Target, the glycine cleavage system protein GcvH from Christensenella: MNAPENLRYTQTHEWIAFTQDGKAKIGITDYAQQVLGDVVYVSLPHSGEEYKKGDIFADVESVKTEAEIYMPMDGKILTANMALVEQPQRVNEDAYGSWLVEVRGLKDEGLLGAAEYEKFVEALSTNG

Starting binder, a 112-residue nanobody (VHH): EVQLVESGGGLVQAGGSLRLSCVASGINLNRYRYAWYRQPPGNERDWVATILSGSISYADSVKGRFTVSRDNAKNTLYLQMNSLEPEDTATYYCWDDRRGIWGQGTLVTVSS

The two are predicted to dock like this:
Amino acid sequence: MNAPENLRYTQTHEWIAFTQDGKAKIGITDYAQQVLGDVVYVSLPHSGEEYKKGDIFADVESVKTEAEIYMPMDGKILTANMALVEQPQRVNEDAYGSWLVEVRGLKDEGLLGAAEYEKFVEALSTNG
Amino acid sequence: EVQLVESGGGLVQAGGSLRLSCVASGINLNRYRYAWYRQPPGNERDWVATILSGSISYADSVKGRFTVSRDNAKNTLYLQMNSLEPEDTATYYCWDDRRGIWGQGTLVTVSS
């Protein structure tokens, strides 16, 4: 699993891509989509919704289970990726290209870099 | 089968309060995204508020005046509307995002 180095990560398996003008995109990692299996539905917020760090802002349903997606820090939803509502399997096909939402208010603070995230994920599997 | 039934609408004077209910059957409200929308006469439906697993968001036009709450024992979502204005006149709908289901709506008329 090669987490892109230009992204930031959480221990709940969200990735964050900081873009211009204080905006960021959020998605789930390749590890998360592998654990979930075939994604069949995503629930995405409306523009204007606001969430605090640790709030659930979206959820993803797969053939095996449902997973809650957590806001990495306080932020306001600018737009949701409606293409994923129409074709949820894109999360499996290209996790790092399948952003869920674009948000504002996020800062690059307290997040994992790619190497830290990969080390975290490896620790989850080596205990078996 | 999931069914949503709104109630509590009516005629109220500006500055007044009204509490709407959305009773759900066939599903547990605390799992999925539920929302209140409203449709002013002759206009499209506008988002009012969303609840997802205890996180609640409001449209700017209603912040501080409207409050969403939930009673899990009654499987009911509430919209408490305070400091009502004539611009709040609309049919109010409850929305189940996962299943794409609207309730029948309840009419709120705010007179000046």

The site is a patch of strands and loops on GcvH where acidic residues (E49, E50, D55, D59, E61, E66) mix with aromatic ones (Y41, Y51, F57). The nanobody meets it with all three CDR loops and part of its framework, including W47, which lies against target H46, G48 and E49. Numbering is sequential along each chain and follows no antibody scheme.

Every structure and binding effect described here is a computed prediction, not a measurement. Each variant is built on the current lead, meaning the best design up to that point, and is compared with it.

Assuming the binder acquires T50D in CDR2, the complex is predicted to be less stable than with the starting design. Binder T50 rests against target E49 and hydrogen-bonds to it. Aspartate replaces those contacts with a negative charge beside the glutamate, and repulsion is the likely cost. The surrounding contacts shift too: binder S55 and S57 lose hydrogen bonds to target D55 and the E50 backbone, while new ones appear elsewhere, such as from binder Y32 to target E61. The starting design remains the lead.

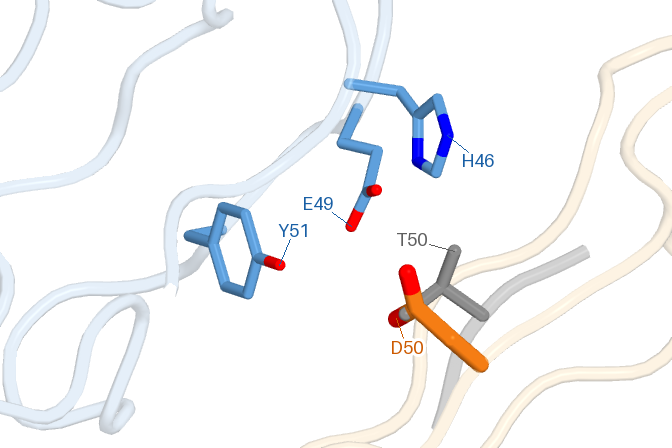
T50D near target H46, E49 and Y51, with the old side chain in gray, the new one in orange and target residues in blue. Only one of the repeated predictions is pictured each time, with dashes for its possible hydrogen bonds; only those that persist from model to model count as bonds in the text.

The predicted binding outcome for R33I, in CDR1, is a large loss against the current lead. Binder R33 forms a salt bridge with target E49, lies along P45, and hydrogen-bonds to S43, Y51 and the backbone of L44 and F57. Isoleucine has neither a charge nor side-chain hydrogen-bond donors, and the variant yields no reliable bound structure. Losing that polar network probably explains the result, and R33 stays.

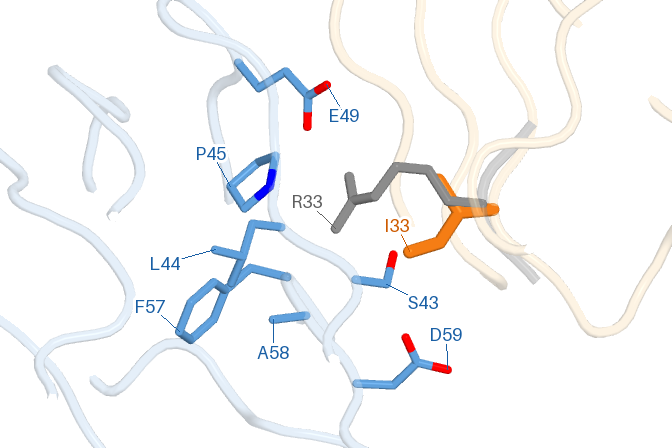
R33I overlaid on the earlier design's pose, with target residues including S43, L44, P45, E49 and F57.

What the S55V variant does to predicted binding is improve it. Binder S55, in CDR2, sits against target Y51 and hydrogen-bonds to target D55. Valine gives up the hydrogen bond and makes close contact with both residues. A small, branched nonpolar side chain suits the tyrosine ring, and the snugger fit plausibly outweighs a surface hydrogen bond that water can also supply. S55V is carried forward.

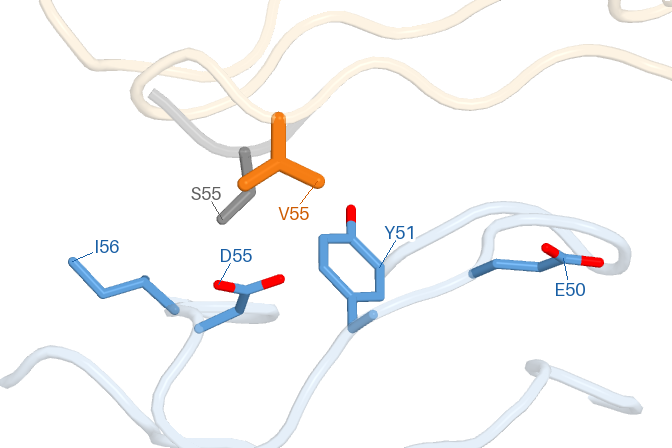
S55V beside target E50, Y51, D55 and I56.

The binder bearing Y32G is expected to hold the target far more weakly than the current lead does. Binder Y32, in CDR1, leans on target E66 and hydrogen-bonds to it. Glycine has no side chain to do either, and the variant cannot be placed on the target with confidence. The missing contact is one likely cause, and glycine may also loosen the loop right next to binder R33. The substitution is dropped.

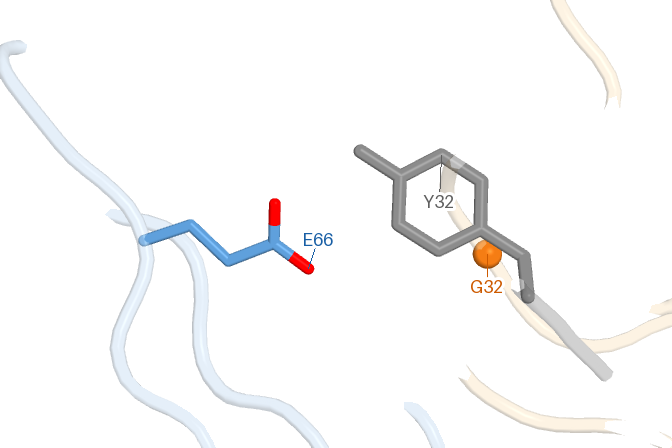
Y32G with target E66.

With G100N in CDR3, the modelled complex is more stable. Neither glycine nor asparagine at this binder position keeps a steady contact with the target, so the contacts do not explain the gain. Asparagine allows fewer backbone shapes and might steady the loop, but that is conjecture. The lead now carries S55V and G100N.

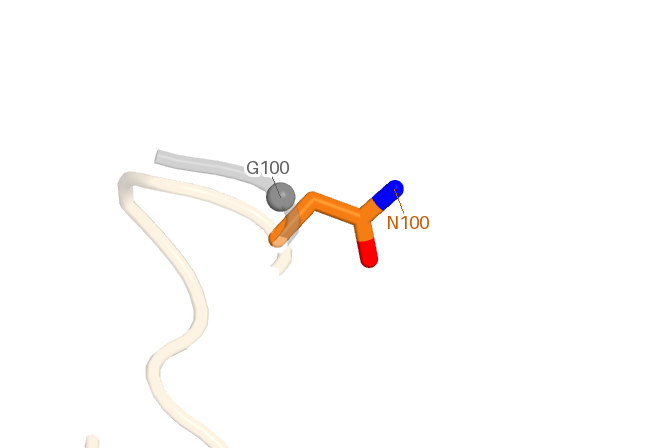
G100N, with no target residue close enough to be drawn.

For R98L, also in CDR3, the computed outcome is a large loss of binding. In the current lead, binder R98 lies against target Y41, and with leucine there is no dependable bound pose. Leucine could in principle cover a ring too, so the result suggests that arginine offers something more. Its positive charge is a candidate, since it forms a salt bridge with target E61 in the starting design, although that bridge is not seen in this lead. R98 is kept.

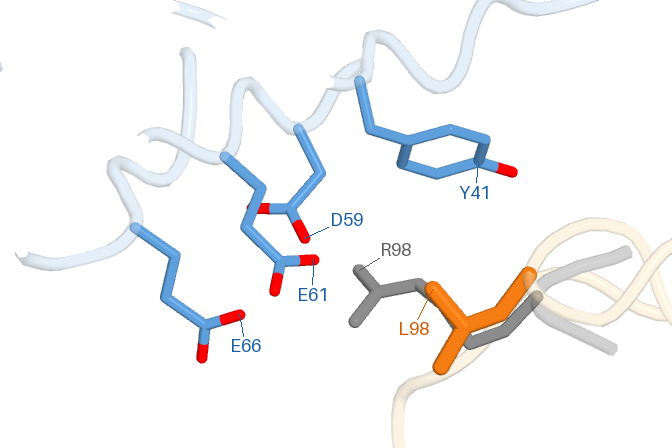
R98L among target Y41, D59, E61 and E66.

The R33H variant sharply reduces predicted binding. In this lead, binder R33 pairs with target E49, touches P45, and hydrogen-bonds to Y51 and the F57 backbone. Histidine gives no trustworthy pose. It can form hydrogen bonds, but it is shorter and mostly uncharged at neutral pH, so it probably cannot span these partners or balance the glutamate. The lead is unchanged.

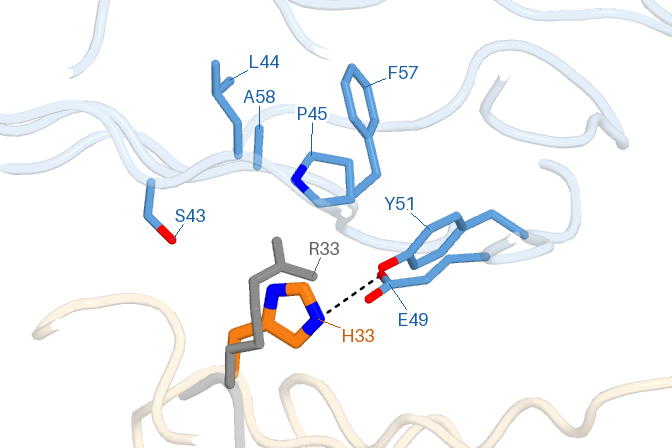
R33H with target residues including P45, E49, Y51 and F57.

A binder carrying R98V is predicted to stick to the target much less well than the current lead. Where binder R98 reaches target Y41, valine offers only a short, uncharged side chain, and no convincing complex emerges. Together with leucine, this suggests that nonpolar bulk is no substitute for a long, basic residue so close to the target's acidic groups. The variant is set aside.

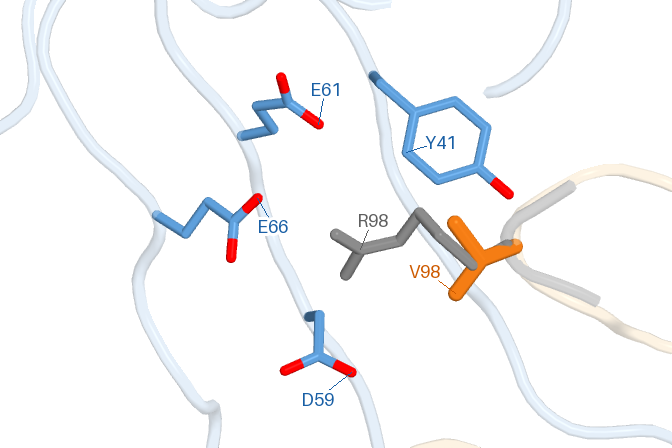
R98V overlaid on the earlier design's pose, near target Y41, D59, E61 and E66.

If the binder takes on S57Y in CDR2, the complex is expected to be far less stable. Binder S57 tucks against target E49 and hydrogen-bonds to the backbone of target E50, whereas the tyrosine variant has no well-defined binding pose. A serine that reaches the target's backbone sits very near the surface, so a ring probably does not fit, and its hydroxyl would lie too far out to make the same bond. S57 stays.

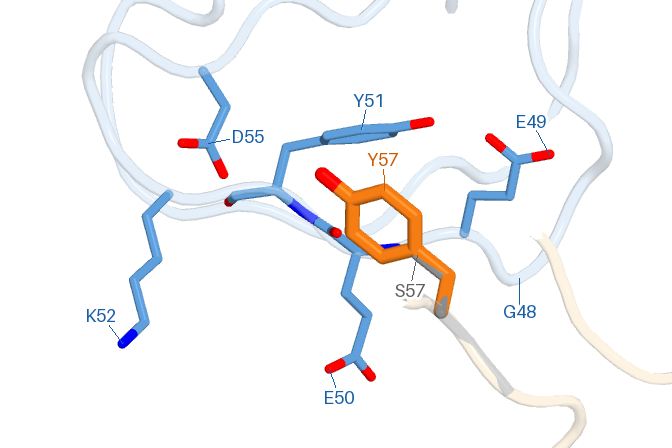
S57Y overlaid on the earlier design's pose, with target residues including E49, E50, Y51 and D55.

The modelled outcome for Y58Q, at the neighbouring CDR2 position, is a loss relative to the current lead. Both tyrosine and glutamine only graze target G48, so the direct contacts say little about why. In the variant, binder D60 comes close to target E50. That pairing of like charges may contribute, as an indirect effect of removing the ring. Y58 is retained.

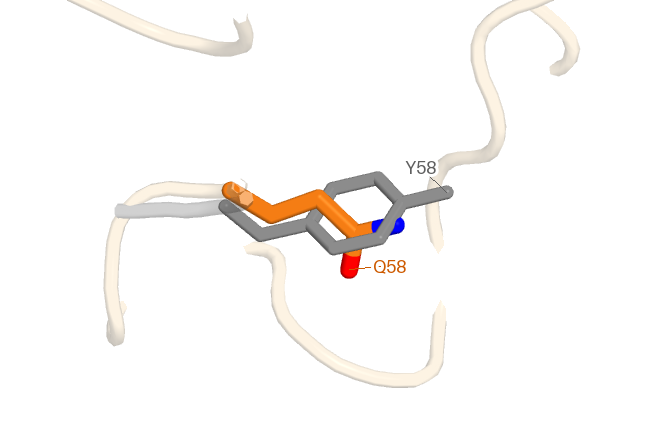
Y58Q, with no target residue within drawing range.

Y32K greatly improves predicted binding. Binder Y32 hydrogen-bonds to target E66, while lysine forms salt bridges with both E66 and target D59. A long, flexible side chain with a positive tip is well matched to neighbouring carboxylates. Read alongside Y32G, the result suggests that this position needs a side chain that reaches the acidic patch, and benefits further if it carries the opposite charge. Y32K joins S55V and G100N in the lead.

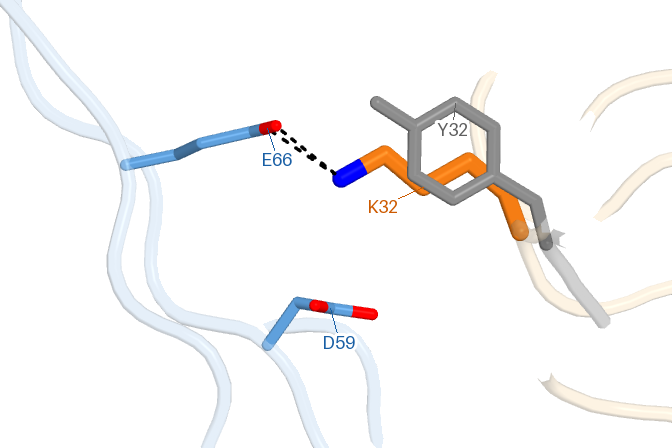
Y32K with target D59 and E66.

The binder bearing R33Y is predicted to bind far worse than the new lead. Binder R33 again ties together target S43, P45, E49, Y51 and the backbone of L44 and F57, and with tyrosine no reliable pose is found. Tyrosine has length and a hydroxyl, but a rigid, neutral ring seems unable to replace arginine's charge and spread of hydrogen-bond donors. The substitution is not kept.

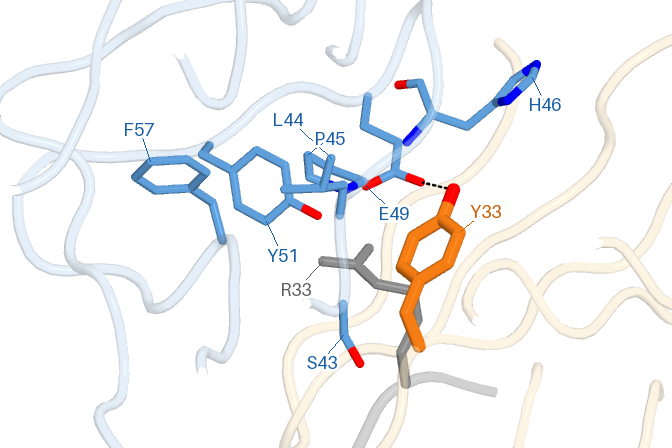
R33Y with target residues including S43, P45, E49, Y51 and F57.

Assuming the binder acquires R33K, the computed complex is much less stable. Lysine preserves the positive charge that binder R33 presents to target E49, yet this variant also lacks a credible bound structure. Charge alone therefore appears insufficient. Arginine's flat guanidinium group can donate hydrogen bonds across a wide arc, reaching target side chains and backbone together, which isoleucine, histidine, tyrosine and lysine are all poorly built to do. R33 remains.

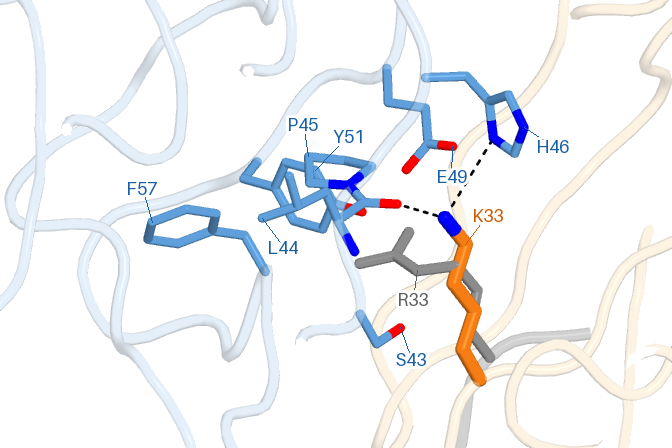
R33K with target residues including S43, L44, E49, Y51 and F57.

The predicted result of R98Y is a large loss against the current lead. Here binder R98 lies against target Y41 and E61 and forms a salt bridge with E61. Tyrosine still touches both, but a neutral hydrogen bond to E61 takes the place of the salt bridge. With so much of the contact preserved, the missing positive charge is the likeliest cause, and it is something leucine and valine also lack. The lead keeps R98.

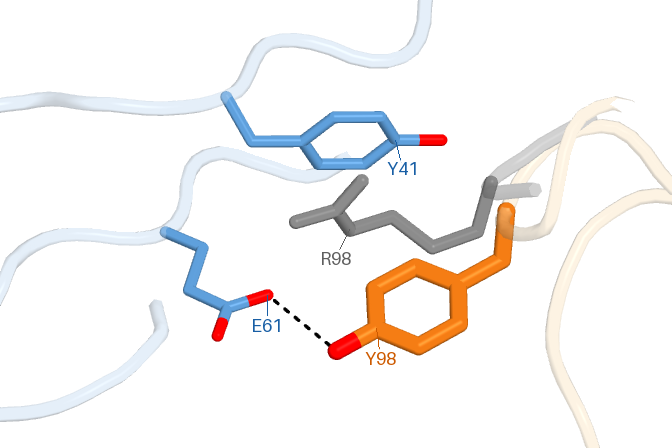
R98Y with target Y41 and E61.

What S57Y does to predicted binding, now in a lead that includes Y32K, is again to reduce it greatly. Binder S57 still sits against target E49 and bonds to the E50 backbone, and tyrosine again leaves the pose uncertain. The added salt bridges in CDR1 do not appear to offset what is probably crowding in CDR2. The lead does not change.

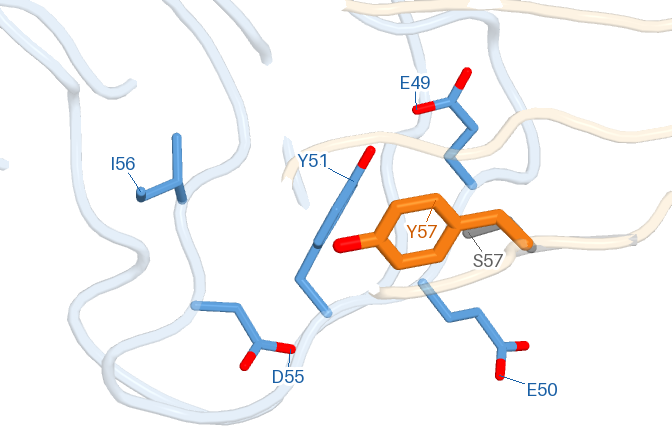
S57Y overlaid on the earlier design's pose, near target E49, E50, Y51, D55 and I56.

The binder bearing R31K, in CDR1, is expected to stick about as well as the current lead. Binder R31 forms a salt bridge with target E66 in the starting design, but in this lead it has no lasting target contact, and neither does lysine. Exchanging basic residues at an unengaged position plausibly changes little, and R31 stays.

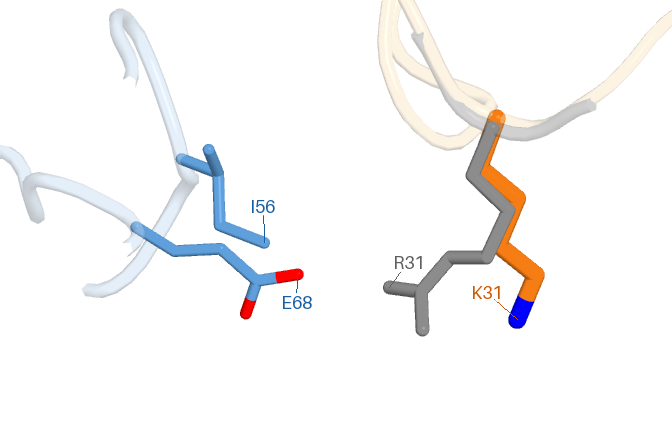
R31K with target I56 and E68.

The best design overall carries Y32K, S55V and G100N. It is predicted to bind far better than the starting nanobody, and its interface is modelled with confidence.

Final sequence: EVQLVESGGGLVQAGGSLRLSCVASGINLNRKRYAWYRQPPGNERDWVATILSGVISYADSVKGRFTVSRDNAKNTLYLQMNSLEPEDTATYYCWDDRRNIWGQGTLVTVSS

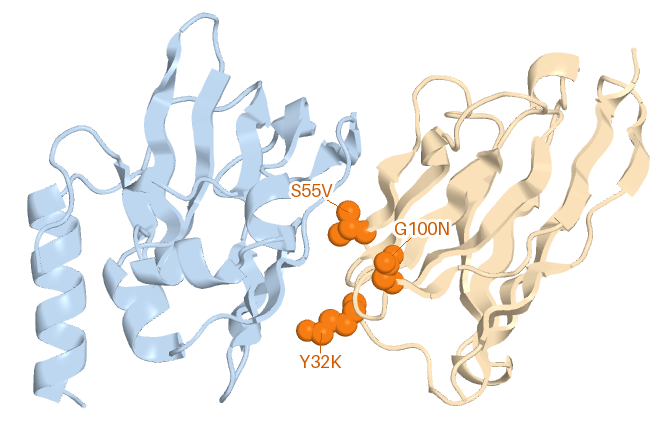
The whole final complex, with the target in pale blue, the binder in pale orange and the side chains that differ from the start as orange spheres.

On this face of GcvH, the predictions favor well-placed positive charges. Binder position 33 calls for arginine, which links target E49 to a network of hydrogen bonds that even lysine does not seem to reproduce. Position 32 does best with lysine, between target D59 and E66, and position 98 with arginine, against target Y41 and E61. In CDR2 the predictions favor compact, uncharged side chains: threonine at 50 against target E49, serine at 57 by the E50 backbone, and valine at 55 against Y51. They also prefer tyrosine to glutamine at 58 and asparagine to glycine at 100, although neither position makes a substantial target contact.

Other contacts in the final model are untested by substitution. Binder D97 hydrogen-bonds to target Y41 and S43, L52 fits against target Y51, I56 and F57, and Y37 and W47 meet target H46. Binder D60 and K63 pair with target K76 and E50, respectively. The changes to avoid, by these predictions, are an acid at binder position 50, a bulky ring at 57, glycine at 32, an uncharged residue at 98, and replacing R33.